# Substitutions in a minibinder against an ArsR/SmtB family regulator

The target is a bacterial metalloregulator, a transcription factor of the ArsR/SmtB family.

Target sequence: MASRTAVDDALLQRFQAVAEETRFRIVQLLAEGERCVCELQDELDAAQSRLSFHLRKLKDAGVVADRRDGRWVYYSLVPESLEAMRGFLGEVKPAERWRDGAGGETCCG

Starting binder sequence: SEEDEEKFKISSELLGEIAEDVATGKGVKSYILDMIDFAKDLVKDNPEYAKAVKKAAKIIEKKLNS

Computed backbone of the complex, before any changes:
Amino acid sequence: MASRTAVDDALLQRFQAVAEETRFRIVQLLAEGERCVCELQDELDAAQSRLSFHLRKLKDAGVVADRRDGRWVYYSLVPESLEAMRGFLGEVKPAERWRDGAGGETCCG
Amino acid sequence: SEEDEEKFKISSELLGEIAEDVATGKGVKSYILDMIDFAKDLVKDNPEYAKAVKKAAKIIEKKLNS
């Protein structure tokens, strides 16, 4: 496995893309299933122009994909991207926090 | 084309919303700049629309920095 301590730019971009209120809500809605743009507009009470911006940010980060069916555009979550994010969080384990006499040192000393 | 016109409509509407936010002192500067970049990129393949959007974007950018 490649080093897990190196910054994975693609993974970081995915987290950055979902770390916004509207985009977080888009991901929540798409977790229930594929949706067209008009459904997303209604659920979010969002202007088309702002929604288009948010969907582009999610798509460029690889979090969502679109498909066309005639003149309808549908969005869905990209499973591989979400699995990568979940895998990262599963790899980050809390360290033992107690320093009870082990070193006897101060934080800044 | 119809696709280009739709992209121009989206870009124009977004810039209009941003202009109002800037005029009222709302929004985070980096976020506003990201939205402006999106509006320009959306129409980049149509020279006439790209010119119009770029011109409108410059006006907003000047106000954002004033």

However plausible, the structures and binding effects described here are computed predictions, not measurements.

## Trial 1: F38N

The F38N variant is predicted to bind far less strongly than the incumbent, which is the starting design. Phe38, on the binder's second helix, rests against the target's Ser52, Phe53 and Arg56. With asparagine there, no reliable complex emerges. A small polar amide probably cannot replace the ring's broad nonpolar surface. Phe38 stays.

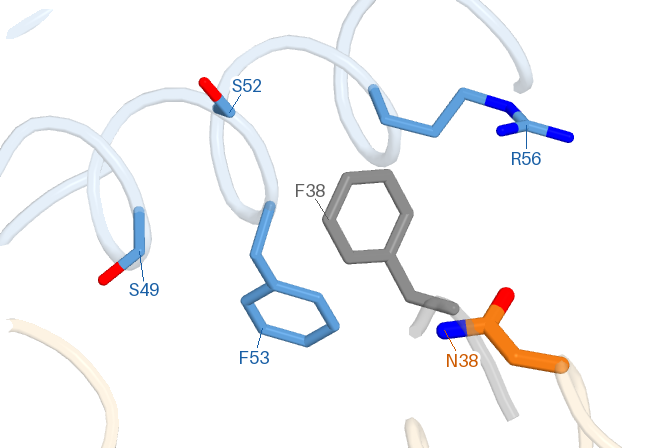
F38N laid onto the earlier design's pose, with the old side chain gray, the new one orange, and target residues Ser49, Ser52, Phe53 and Arg56 blue. These views use one predicted model apiece and draw its polar contacts as dashes; the discussion ignores those that don't recur across predictions.

## Trial 2: I10L and F38I

Outcome for I10L with F38I: binding predicted to be much looser than the incumbent's. In the incumbent, Ile10 on the binder's first helix touches target Ser49, while Phe38 covers the patch around target Phe53. The variant has no dependable pose. Isoleucine keeps position 38 hydrophobic but lacks a flat ring, which may matter, although I10L could equally be responsible. Neither is kept.

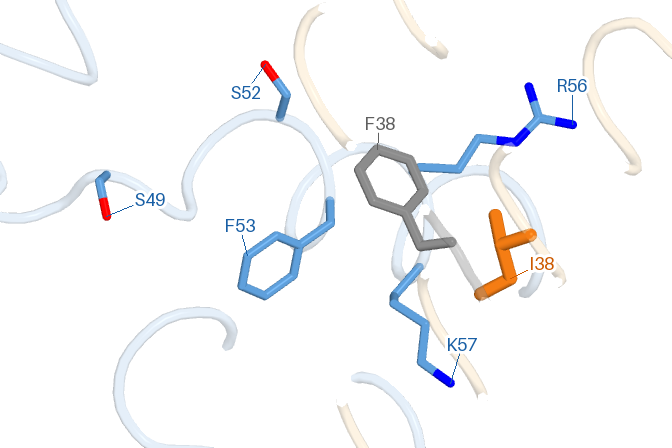
F38I beside target Ser49, Ser52, Phe53, Arg56 and Lys57.

## Trial 3: D21W and Y31F

Relative to the incumbent, D21W with Y31F makes a far poorer predicted binder. Asp21, on the binder's first helix, forms a salt bridge with target Arg50. Tyr31, on the second, hydrogen-bonds to target Glu20 and His54 and lies against Phe53 and His54. The substitutions remove both the charge and the hydroxyl, and the binder cannot be placed with confidence. This trial cannot separate their effects, and both are dropped.

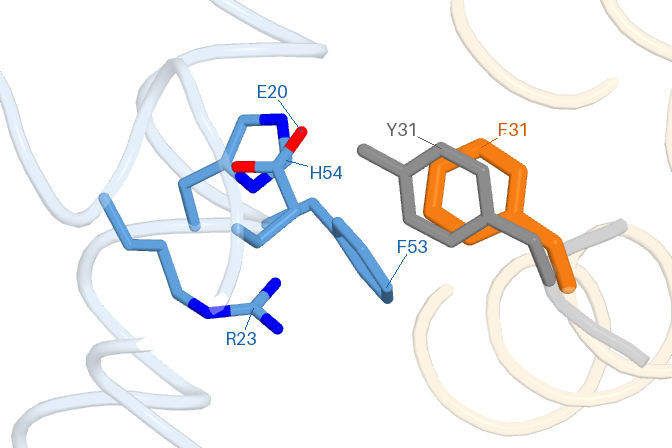
Y31F among target Glu20, Arg23, Phe53 and His54.

## Trial 4: M35W

Assessed for target binding, the M35W variant is expected to be far weaker than the incumbent. Met35, on the binder's second helix, leans on target Phe53, whereas the tryptophan variant yields no trustworthy pose. Methionine is slender and flexible, and a rigid indole may be too bulky for the same space. Met35 remains.

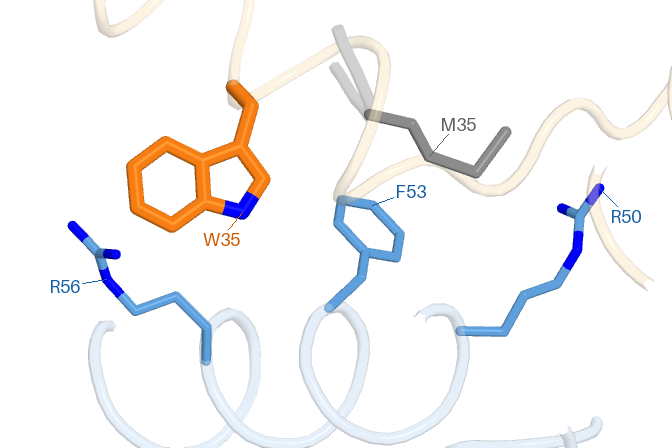
M35W laid onto the earlier design's pose, near target Arg50, Phe53 and Arg56.

## Trial 5: E6F

For E6F, the prediction is a tighter binder than the incumbent. Glu6, early in the binder's first helix, hydrogen-bonds to target Gln48, and phenylalanine packs against that residue instead. A hydrogen bond that competes with water often contributes little, so covering the glutamine with a ring may be worth more. The E6F design becomes the incumbent.

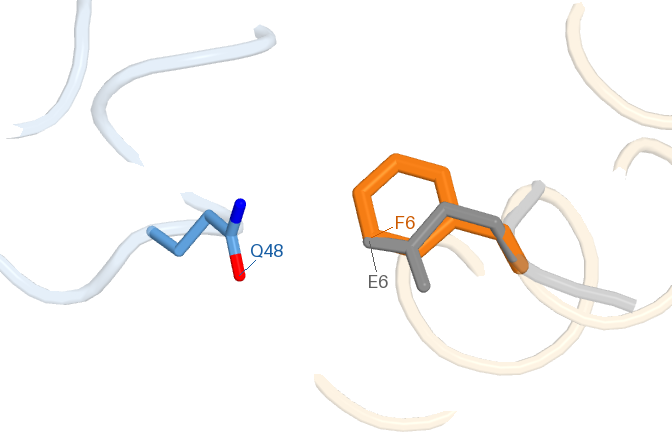
E6F next to target Gln48.

## Trial 6: E13D and L14V

Together, E13D and L14V make the binder a much poorer predicted partner than the incumbent. On the binder's first helix, Glu13 only grazes target Ser49, while Leu14 fits against Ser49 and Arg50. Both side chains become shorter, and no convincing complex results. Valine has less reach than leucine and favors helices less, making it a plausible cause, though the pair does not isolate it. Both are set aside.

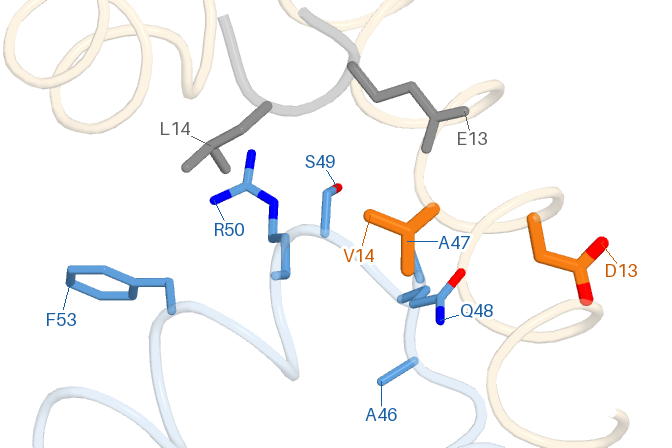
L14V and E13D laid onto the earlier design's pose, near target Ala47, Gln48, Ser49, Arg50 and Phe53.

## Trial 7: V28A

The V28A variant is predicted to bind about as strongly as the incumbent. Position 28 lies in a binder loop and makes no lasting contact with the target as either valine or alanine, consistent with the lack of effect. The incumbent keeps Val28.

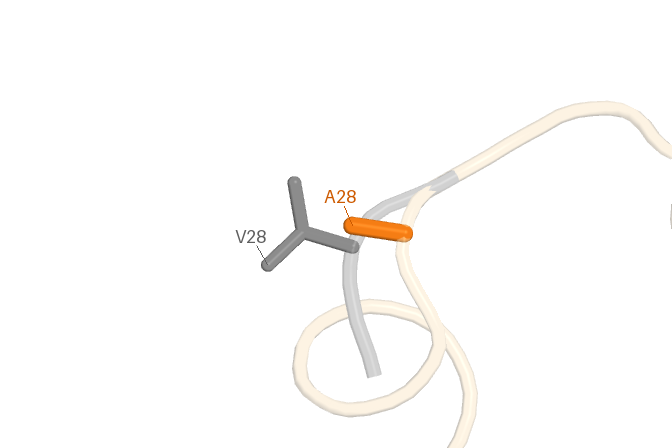
V28A, with no target residue close enough to be drawn.

## Trial 8: Y31V

Result for Y31V: modelled binding much looser than the incumbent's. Binder Tyr31 provides hydrogen bonds to target Glu20 and His54 as well as packing, and the valine variant finds no reliable placement. A short nonpolar side chain presumably cannot reach or satisfy these polar partners. The substitution is dropped.

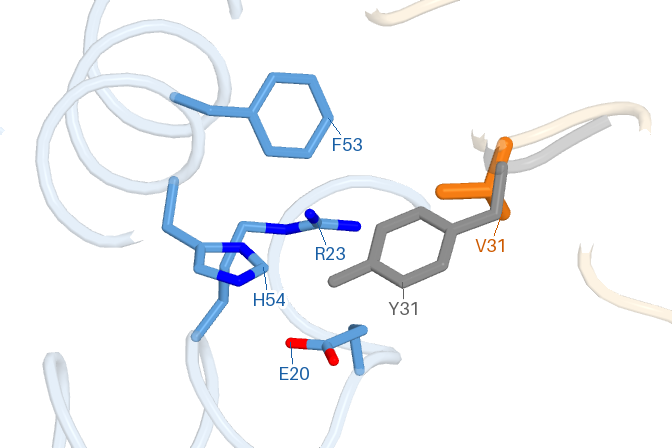
Y31V laid onto the earlier design's pose, among target Glu20, Arg23, Phe53 and His54.

## Trial 9: Y31F

Relative to the incumbent, Y31F alone gives a far poorer predicted binder. Phenylalanine retains the ring that meets target Phe53 and His54 but cannot form the hydroxyl's hydrogen bonds, and the pose is again uncertain. This suggests that binder position 31 needs a polar tip. It also means Y31F could account for trial 3 without D21W. Tyr31 stays.

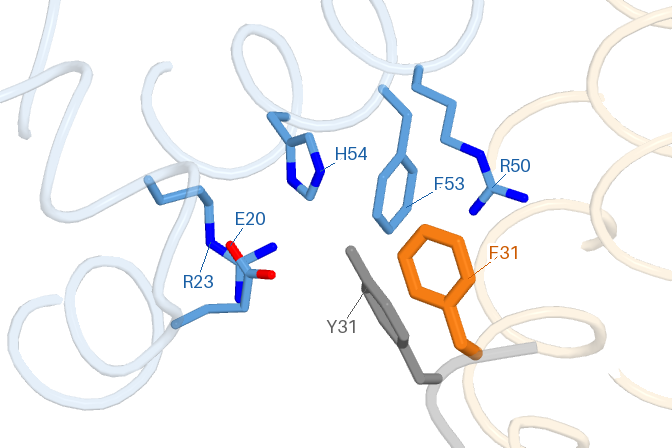
Y31F laid onto the earlier design's pose, among target Glu20, Arg23, Arg50, Phe53 and His54.

## Trial 10: M35Y

The M35Y variant's computed binding is far weaker than the incumbent's. Tyrosine keeps methionine's contact with target Phe53 and also reaches Arg50, but its neighbors pay for it. Binder Leu14 loses its packing against Arg50, and binder Tyr31 loses both its hydrogen bond to Glu20 and its contact with Phe53. As with tryptophan, a large ring here appears to crowd the interface. Met35 is retained.

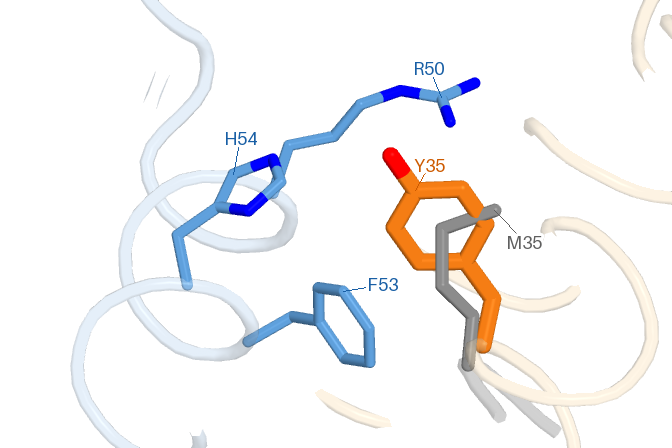
M35Y beside target Arg50, Phe53 and His54.

## Trial 11: D21T and Y31H

Outcome for D21T with Y31H: a binder expected to be much looser than the incumbent. No dependable complex is obtained. Threonine lacks the charge that pairs binder Asp21 with target Arg50. Histidine is polar but shorter than tyrosine, and may miss the hydrogen bonds to target Glu20 and His54. Either loss could matter, and neither substitution goes forward.

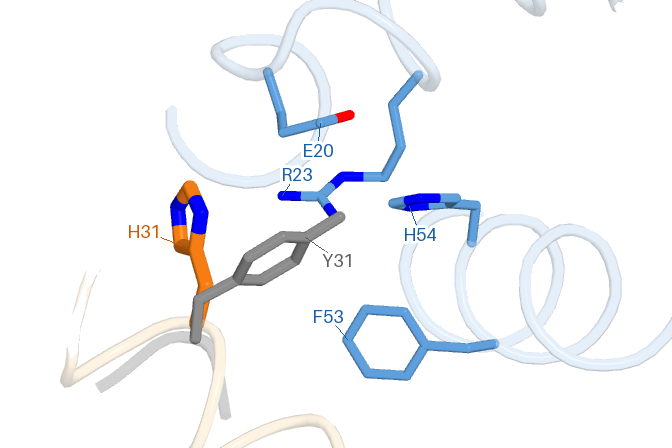
Y31H among target Glu20, Arg23, Phe53 and His54.

## Trial 12: S12T and Y31E

Relative to the incumbent, S12T with Y31E makes a far better predicted binder. Position 12, on the binder's first helix, has no persistent target contact before or after. At position 31, glutamate gives up tyrosine's hydrogen bonds and ring packing, and forms salt bridges with target Arg23 and Lys57. It also presses against target Glu20, bringing like charges close, while binder Phe6 loses touch with Gln48.

The salt bridges plausibly outweigh these costs, using basic residues that an uncharged side chain cannot pair with in this way. The contacts point to Y31E, but its effect is not isolated from S12T. Both enter the new incumbent.

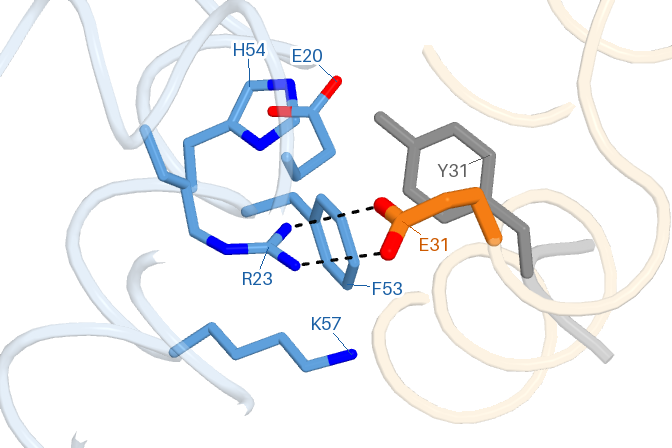
Y31E among target Glu20, Arg23, Phe53, His54 and Lys57.

## Trial 13: D21F

The D21F variant is predicted to bind less strongly than the incumbent. Phenylalanine packs against target Arg50, replacing the aspartate's salt bridge. A ring can lie favorably along an arginine, but here that seems a poor exchange for an opposite charge. The binder keeps Asp21.

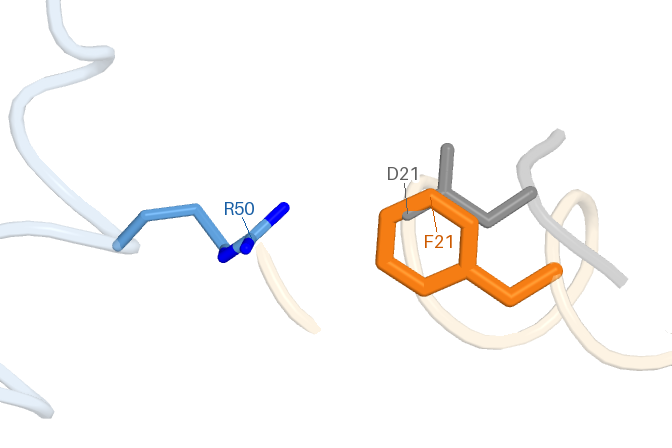
D21F next to target Arg50.

## Trial 14: E13Q

For E13Q, modelled binding is roughly on par with the incumbent's. Like glutamate, glutamine only brushes target Ser49, so the charge at binder position 13 appears to matter little. Binder Phe6 regains its contact with target Gln48, without a clear benefit. The incumbent is unchanged.

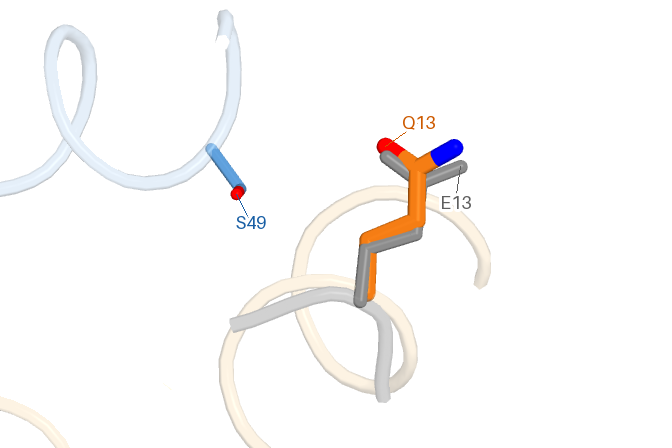
E13Q near target Ser49.

## Trial 15: E13D

Relative to the incumbent, E13D makes a better predicted binder. Aspartate keeps the same marginal contact with target Ser49, and binder Phe6 again meets Gln48. Since that contact also returns with E13Q, the contacts do not explain the gain. The result adds to the suspicion that L14V drives the loss in trial 6, although the surrounding sequence now differs. The E13D design becomes the incumbent.

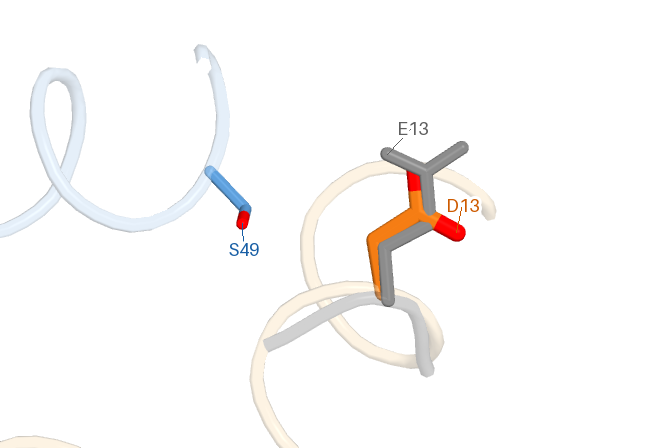
E13D near target Ser49.

## Trial 16: D21Y

The D21Y variant is expected to bind far less strongly than the incumbent. The salt bridge to target Arg50 disappears, and tyrosine scarcely reaches that residue. Binder Glu17 also loses its hydrogen bond to target Ser49. As with D21F, an aromatic ring seems unable to compensate for the missing charge. Asp21 stays.

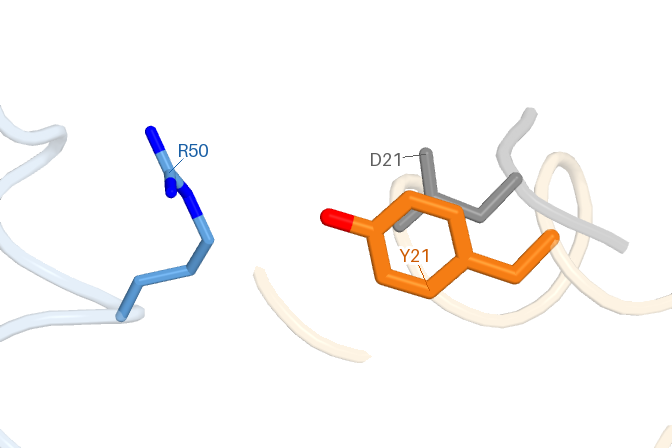
D21Y near target Arg50.

## The final design

The best design overall comes from trial 15 and carries E6F, S12T, E13D and Y31E. It has a confidently modelled interface and is predicted to bind far better than the starting design.

Final binder sequence: SEEDEFKFKISTDLLGEIAEDVATGKGVKSEILDMIDFAKDLVKDNPEYAKAVKKAAKIIEKKLNS

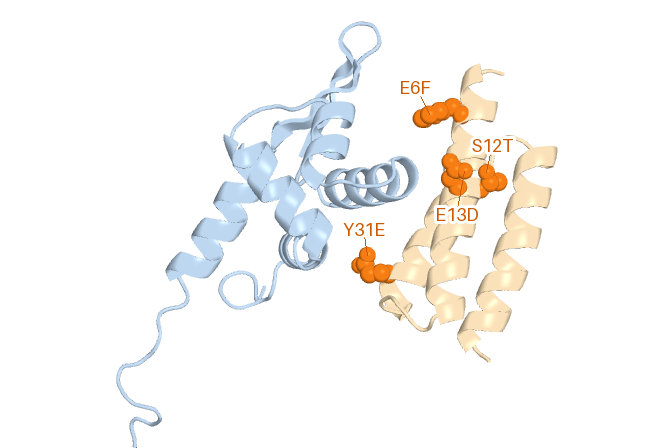
The final complex, with the target pale blue, the binder pale orange, and the side chains that differ from the start as orange spheres.

## What this target wants from a binder

The predictions favor a nonpolar center flanked by acidic side chains. Around target Phe53, they favor phenylalanine at binder position 38 and a slender methionine at 35. On the first helix, Phe6 and Ile10 cover target Gln48, and Ile10 and Leu14 meet Ser49. Aspartate is preferred at 13, for unclear reasons.

The binder's acids match the target's basic residues: Glu17 and Asp21 pair with Arg50, Glu31 with Arg23 and Lys57, Asp34 with Lys57, and Asp41 with Arg56. Support is strongest for Asp21. Glu31 is tested only alongside S12T, and the roles of Glu17, Asp34 and Asp41 rest on modelled contacts alone.

The predictions disfavor large aromatics at 35, a small polar residue at 38, nonpolar residues at 31, and rings in place of the charge at 21. Shortening Leu14 also looks risky, while loop position 28 tolerates alanine.